# Editing a minibinder against elongation factor P

The target was bacterial elongation factor P.

Target sequence: MVDTSDFRSGLNIIIDNEIHTILEYQQSHQGRGSAIVRVRLKRLRDGAIFERTFKSGERFPQAILERKQMQTLYRDGDDWVVMDTHTFDQIHVPVSQFGEGAKFIKDGMDVYLLYHNDEIVGAEVPEFVELAVAETDPNFRGDTASGGSKPAKLETGAVIQVPFHIEVGDVLKVNTREGTYVERVRKAGS

Starting binder sequence: DDYKKYFKKFEKAFGVVLDLYKHGKVSLEKVKKALKIYKKVKKEKKKMSEEEFEEAIKLLLNV

This is the structural model for those sequences.
């Protein structure tokens, strides 16, 4: 059990029998008397983000999550099939459990499953992944003095903005949480 | 007694190679190599240590 004075970003609490992650919180006063805590929450089941207001001192069960590293094997319909790297058990994980980061998943990639009381309650793509460019324009920029960008389609089908010097076959480091180009880690043909 | 636990784990790893083949993720040549490893381990499993099973799994998966 935790109360509002224990709140921090990343804390997992149970509300209405569902796990929520605290993203942000702010304590304030409301009129004469009770302090309130305004909290921005992410519901783990579906990734929904919303705000709730609680009374200062209100208590909640804490959820302690275990994060297990897995490796993707292949996609089977609307599931990724992943392998537990210690037991070699194969687990079917709905693609939706990875959220917006799912578009950056390829075969043989490290991913993480979140467990609560030995049940899968979520899945995560690594914050940074390396992906090859499948398609991008070789086109000319209008202003070469500025840091312009162009769309690039990655080997997974995801589209991100990249610098004009990026070419098909380049391997890029991508921030999966922001959906952004970080750097080129390997040039095409190397 | 202990070998049964480790052999079961090894068999799960072999199953992964077969499933990868069925889904076009590994070549027939890798499957042939994996089968040779499987047959050797199955024959010698009662004499193998945990470490030997782990090494066999790594060889099977190319880790």
């Amino acid at each position: 059990m935790v109360d509002t004075s224990d709140f921090r970003s990343g804390l997992n609490i149970i509300i209405d029998n569902e796990i929520h992650t605290i993203l942000e919180y702010q304590q304030s006063h409301q009129g004469r008397g009770s302090a309130i805590v305004r909290v921005r929450l992410k519901r783990l089941r579906d990734g929904a983000i919303f705000e709730r207001t609680f009374k200062s001192g209100e208590r909640f069960p804490q959820a302690i999550l275990e994060r297990k590293q897995m490796q993707t094997l292949y996609r089977d319909g609307d599931d990724w099939v992943v392998m537990d790297t210690h037991t070699f058990d194969q687990i079917h994980v709905p693609v939706s459990q990875f959220g917006e980061g799912a578009k950056f998943i390829k075969d043989g990639m490290d991913v993480y499953l979140l467990y609560h009381n030995d049940e899968i309650v979520g899945a995560e793509v690594p914050e940074f992944v390396e992906l090859a460019v499948a398609e991008t324009d070789p086109n000319f920029r209008g202003d070469t003095a500025s840091g312009g960008s162009k769309p690039a389609k990655l080997e997974t089908g995801a589209v991100i903005q990249v610098p004009f010097h990026i070419e098909v076959g380049d391997v890029l480091k991508v921030n999966t949480r922001e959906g952004t180009y970080v750097e080129r880690v390997r040039k095409a043909g190397s | 007694d202990d070998y049964k636990k480790y052999f079961k784990k090894f068999e799960k790893a072999f199953g992964v190679v077969l499933d990868l083949y069925k889904h076009g993720k590994v070549s027939l040549e890798k499957v042939k190599k994996a089968l040779k490893i499987y047959k050797k381990v199955k024959k010698e499993k009662k004499k193998m240590s945990e470490e030997e099973f782990e090494e066999a799994i790594k060889l099977l998966l190319n880790v």

All structures described here were computer models of the binder with its target, and the binding outcomes were predicted from them rather than measured.

1. The first trial made K12R/H23M in the binder's first helix. Lys12 had lain against target Phe88 and formed a salt bridge with target Asp89, while His23 had rested on target Tyr74. Predicted binding was greatly reduced relative to the starting design, and the edits were dropped. The variant could not be placed reliably on the target, so its contacts were unknown. Arginine kept the positive charge in a broader group and methionine replaced a ring with a flexible chain; either could have been responsible.

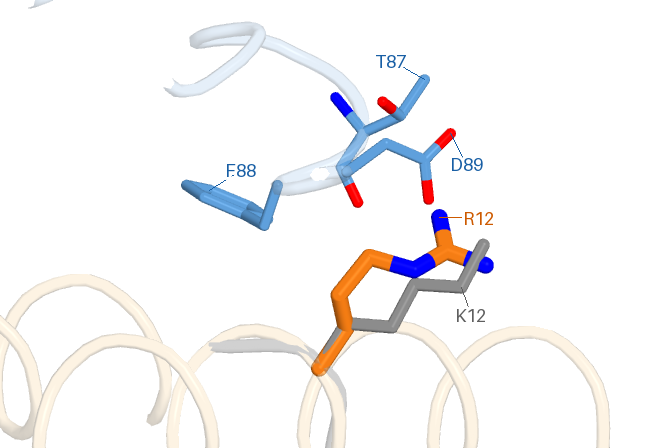
Binder edit K12R is overlaid on the earlier design's pose, with the old side chain in gray, the new one in orange, and target Thr87, Phe88 and Asp89 in blue. Here and below, any dashes link polar atoms that lie close in one sampled model; a bond that most other predictions lack is treated as absent in the text.

2. A13I/K25R changed binder Ala13, which touched target Phe88, and the binder's loop residue Lys25, which lay against target Tyr74 and paired with the charge of target Asp107. This variant was predicted to bind far worse than the starting design and was set aside. Its position on the target was uncertain. The branched isoleucine may have crowded Phe88, although its effect could not be separated from that of the arginine.

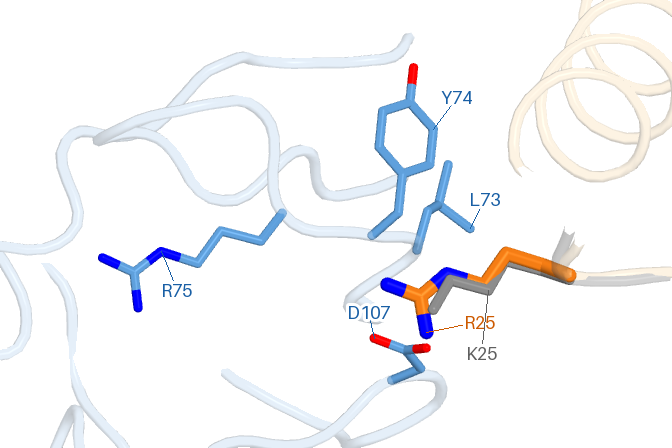
Binder edit K25R is superimposed on the earlier pose beside target Leu73, Tyr74, Arg75 and Asp107.

3. V16L/H23W enlarged two binder residues: Val16, which sat among target Leu73, Met83 and Gln90, and His23, which met target Tyr74. The predicted effect was strongly negative, so the starting design was retained. No dependable arrangement of the complex emerged. Both new side chains generally suit nonpolar surfaces, which suggested that the difficulty lay in the size or shape of at least one.

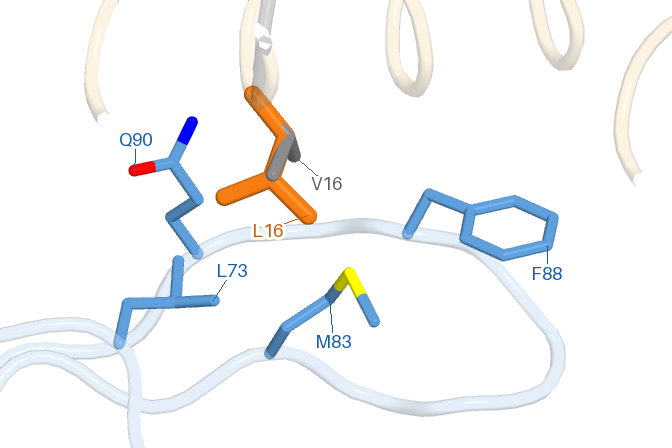
Binder edit V16L is laid onto the earlier pose with target Leu73, Met83, Phe88 and Gln90.

4. K9R/K25L replaced two binder lysines. Lys9, in the first helix, had formed a hydrogen bond to the backbone of target His86 and touched target Phe88, while Lys25 had engaged target Tyr74 and Asp107. The variant was a much poorer predicted binder and was discarded. The model was too uncertain to assign contacts. Leucine cannot form a salt bridge with Asp107, which offered one plausible cause, but the arginine may also have contributed.

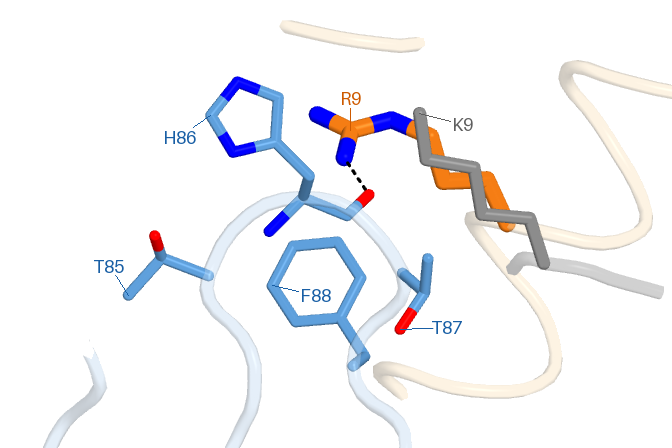
Binder edit K9R is shown with target Thr85, His86, Thr87 and Phe88.

5. The single edit D19N altered Asp19 in the binder's first helix, a hydrogen-bond partner of target Gln90. Predicted binding was improved, and this variant became the best design so far. Asn19 still formed a hydrogen bond with Gln90, so the contacts alone did not explain the gain. Asparagine is nearly the same size as aspartate, but it is neutral and can donate as well as accept hydrogen bonds. It may have been less costly to withdraw from water at the interface.

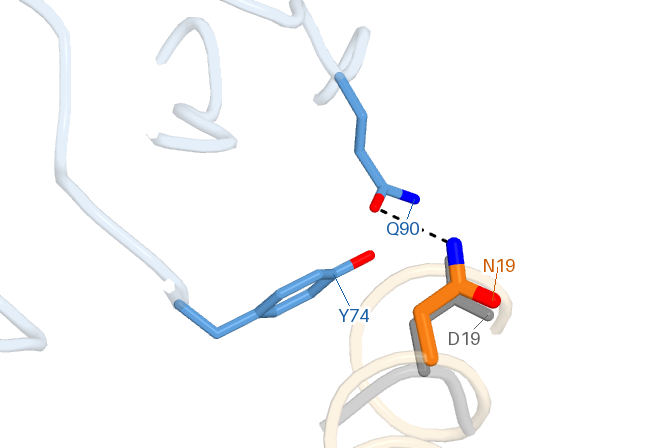
Binder edit D19N appears beside target Tyr74 and Gln90.

6. K9R/L20R was made on the design carrying D19N. Binder Lys9 lay by target Phe88, and binder Leu20, farther along the first helix, made a nonpolar contact with target Leu73. The pair was expected to reduce affinity sharply and was not kept. Modeling gave no trustworthy placement. A charged group beside Leu73 was a likely liability, but K9R had now appeared in two large losses and could not be cleared.

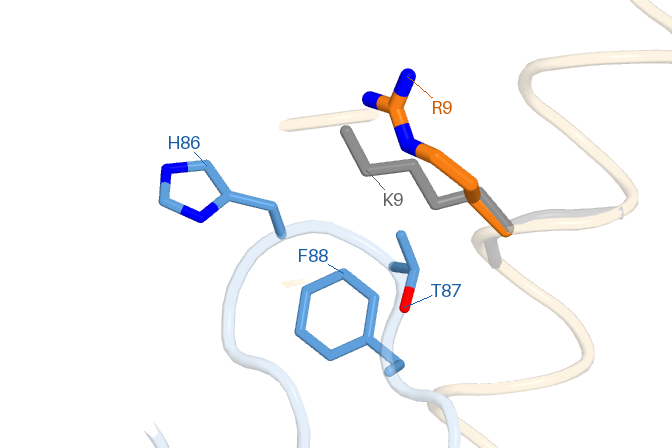
Binder edit K9R is overlaid on the earlier pose near target His86, Thr87 and Phe88.

7. K12F/L61S changed two binder residues that touched target Phe88: Lys12, which also paired with target Asp89, and Leu61 in the third helix. Predicted binding fell far below that of the best design so far, and both edits were abandoned. The new contacts could not be established. Phenylalanine lacked the charge for the salt bridge and serine offered little nonpolar surface to Phe88, so either edit could have undermined this part of the interface.

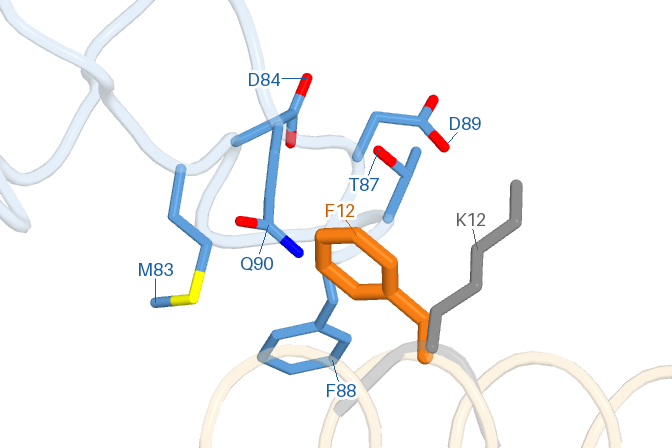
Binder edit K12F is superimposed on the earlier pose among target Met83, Asp84, Thr87, Phe88, Asp89 and Gln90.

8. V31F/L61F introduced two phenylalanines into the binder. Val31, in the second helix, had made no consistent contact with the target, whereas Leu61 had leaned on target Phe88. The variant was predicted to bind better, and both edits were carried forward with D19N. Phe61 maintained the contact with Phe88, and Phe31 found no regular partner on the target. A favorable fit between the aromatic rings of Phe61 and Phe88 was a reasonable explanation, but neither edit was tested alone.

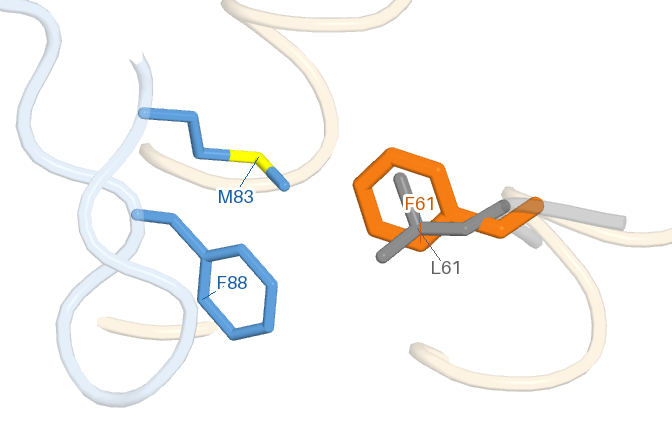
Binder edit L61F is shown with target Met83 and Phe88.

9. L20I/H23N altered binder Leu20 and His23, which rested on target Leu73 and Tyr74, respectively. The predicted effect was large and negative, leaving the design from trial 8 in place. Ile20 still touched Leu73 and Asn23 still touched Tyr74, so no lost partner accounted for the result. The fit may have been poorer, since isoleucine branches closer to the backbone than leucine does and asparagine has no ring to lay against tyrosine.

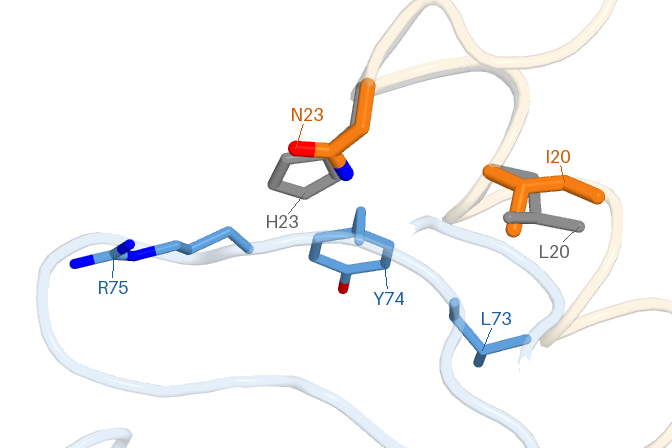
Binder edits L20I/H23N appear with target Leu73, Tyr74 and Arg75.

10. A13L/N19Q lengthened two binder side chains. Ala13 had touched target Phe88, while Asn19 by now lay against target Tyr74 as well as bonding to target Gln90. The variant was a poorer predicted binder and was not adopted. Leu13 stayed on Phe88, and Gln19 stayed on Tyr74 but formed its hydrogen bond with that residue in place of Gln90. Elsewhere, binder Lys25 lost contact with Tyr74, binder Lys9 gained a hydrogen bond to the backbone of target His86, and binder Lys12 gained close packing with target Asp89. The longer side chains may have shifted the helix, with the new contacts failing to make up for those lost.

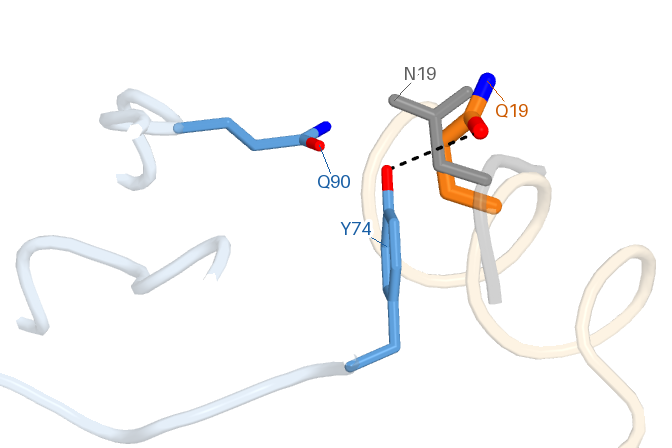
Binder edit N19Q is shown beside target Tyr74 and Gln90.

11. G15N/K30H changed Gly15 in the binder's first helix, which only grazed target Gln90, and Lys30 in its second helix, which had no persistent target contact. Together the edits were expected to enhance affinity, and both joined the best design so far. Asn15 likewise only brushed Gln90, and His30 made no lasting contact, so the interface offered no clear explanation. Replacing a flexible glycine might have steadied the helix, but the gain could not be assigned to either edit.

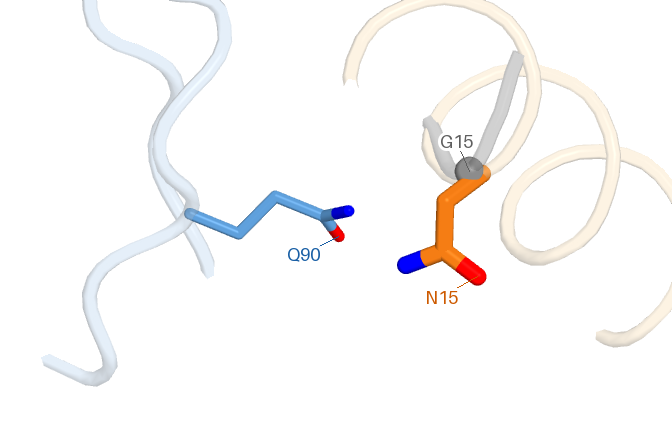
Binder edit G15N appears next to target Gln90.

12. H23F/K25M replaced binder His23 and Lys25, both of which touched target Tyr74, with Lys25 also forming the salt bridge to target Asp107. Predicted binding was much reduced, and the design from trial 11 was retained. The variant had no well-defined position on the target. Methionine resembles the nonpolar stem of lysine but lacks its charge, so loss of the salt bridge was a possible cause, as in trial 4. Phenylalanine also removed the polar ring nitrogens of histidine.

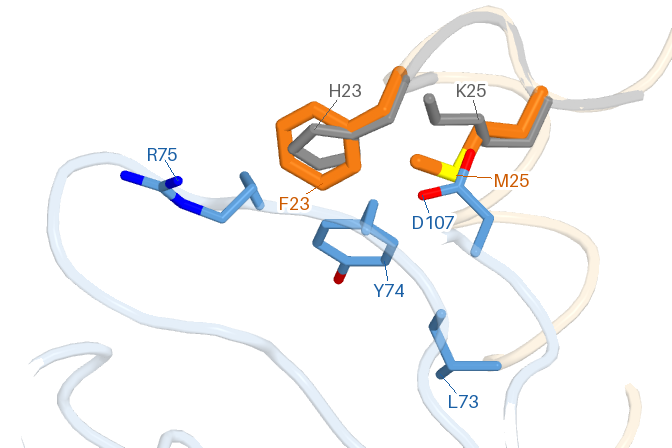
Binder edits H23F/K25M are laid onto the earlier pose with target Leu73, Tyr74, Arg75 and Asp107.

13. K12M/N19Q edited binder Lys12, the partner of target Phe88 and Asp89, and binder Asn19, the partner of target Tyr74 and Gln90. The result was predicted to bind far worse, and neither edit was kept. Contacts could not be read from the uncertain model. N19Q had been part of a milder loss in trial 10, which hinted that removing the charge opposite Asp89 was costly, although the two variants differed at other positions too.

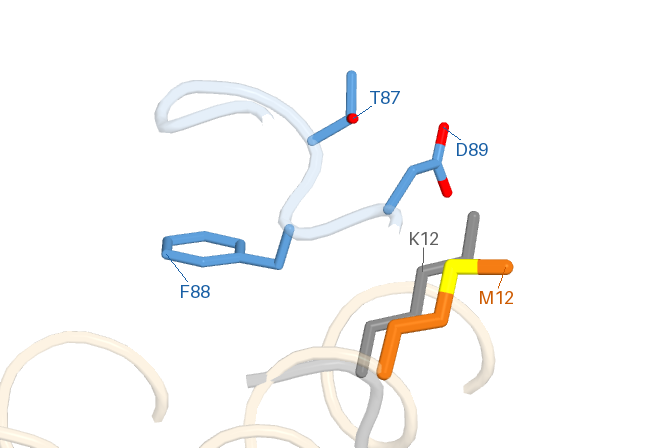
Binder edit K12M is shown with target Thr87, Phe88 and Asp89.

14. A13E alone replaced the methyl group of binder Ala13, which lay against target Phe88. The edit was expected to reduce affinity greatly and was rejected. Although no reliable complex was obtained, the loss could be traced to this one position. Glutamate probably brought both bulk and a poorly solvated charge up to the aromatic ring. A need for a small residue also fitted the losses in the variants containing A13I and A13L.

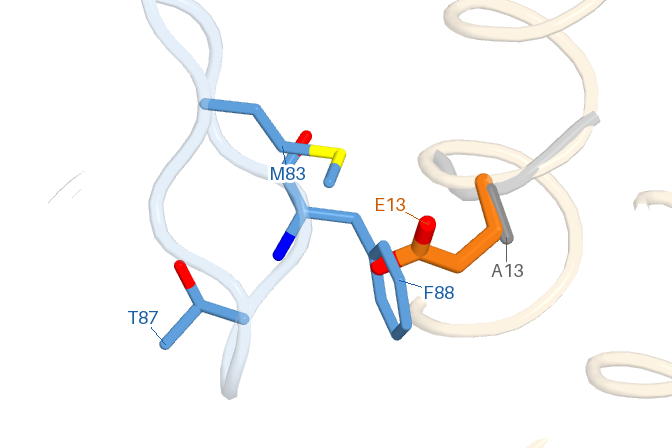
Binder edit A13E is overlaid on the earlier pose near target Met83, Thr87 and Phe88.

15. F61Y added a hydroxyl group to binder Phe61, which rested on target Phe88. Predicted binding was reduced, so phenylalanine was retained. Tyr61 still contacted Phe88, and the cause was not evident from that contact. The hydroxyl may have been poorly accommodated in largely nonpolar surroundings.

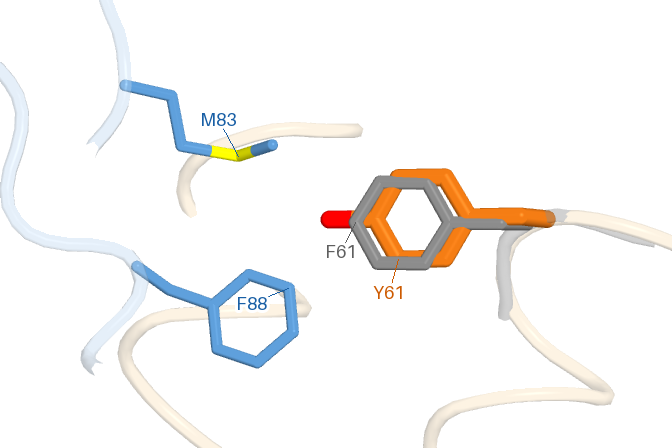
Binder edit F61Y appears with target Met83 and Phe88.

The best design overall came from trial 11 and carried G15N/D19N/K30H/V31F/L61F. It was predicted to bind far better than the starting design, and its interface was modeled with confidence.

Final binder sequence: DDYKKYFKKFEKAFNVVLNLYKHGKVSLEHFKKALKIYKKVKKEKKKMSEEEFEEAIKLLFNV

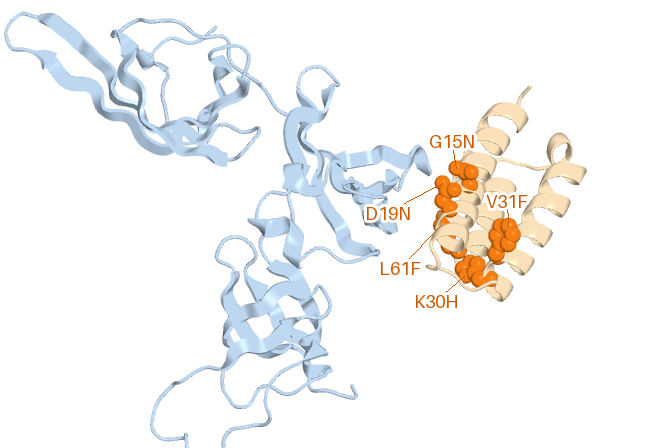
The whole final complex is shown with the target in pale blue, the binder in pale orange, and the side chains that differ from the start as orange spheres.

The predictions favored a binder that surrounded target Phe88 with Lys9, Lys12 and Ala13 from the first helix and Ile57 and Phe61 from the third. Single edits supported alanine over glutamate at position 13 and phenylalanine over tyrosine at 61, pointing to a small nonpolar residue at one and a nonpolar ring at the other. Nearby, the aliphatic binder residues Val16 and Leu20 covered target Leu73, with Val16 also reaching target Met83 and Gln90. A short, neutral amide was favored at binder position 19, between target Tyr74 and Gln90. The ring of binder His23 lay on Tyr74, and binder Lys12 and Lys25 supplied positive charges for target Asp89 and Asp107.

The predictions disfavored variants with added bulk at binder positions 13 or 16, charge at 13 or 20, a longer amide at 19, a hydroxyl at 61, or replacements for Leu20, His23 or the interface lysines. Most of that evidence came from paired edits, so it argued for preserving these side chains without showing that each was essential.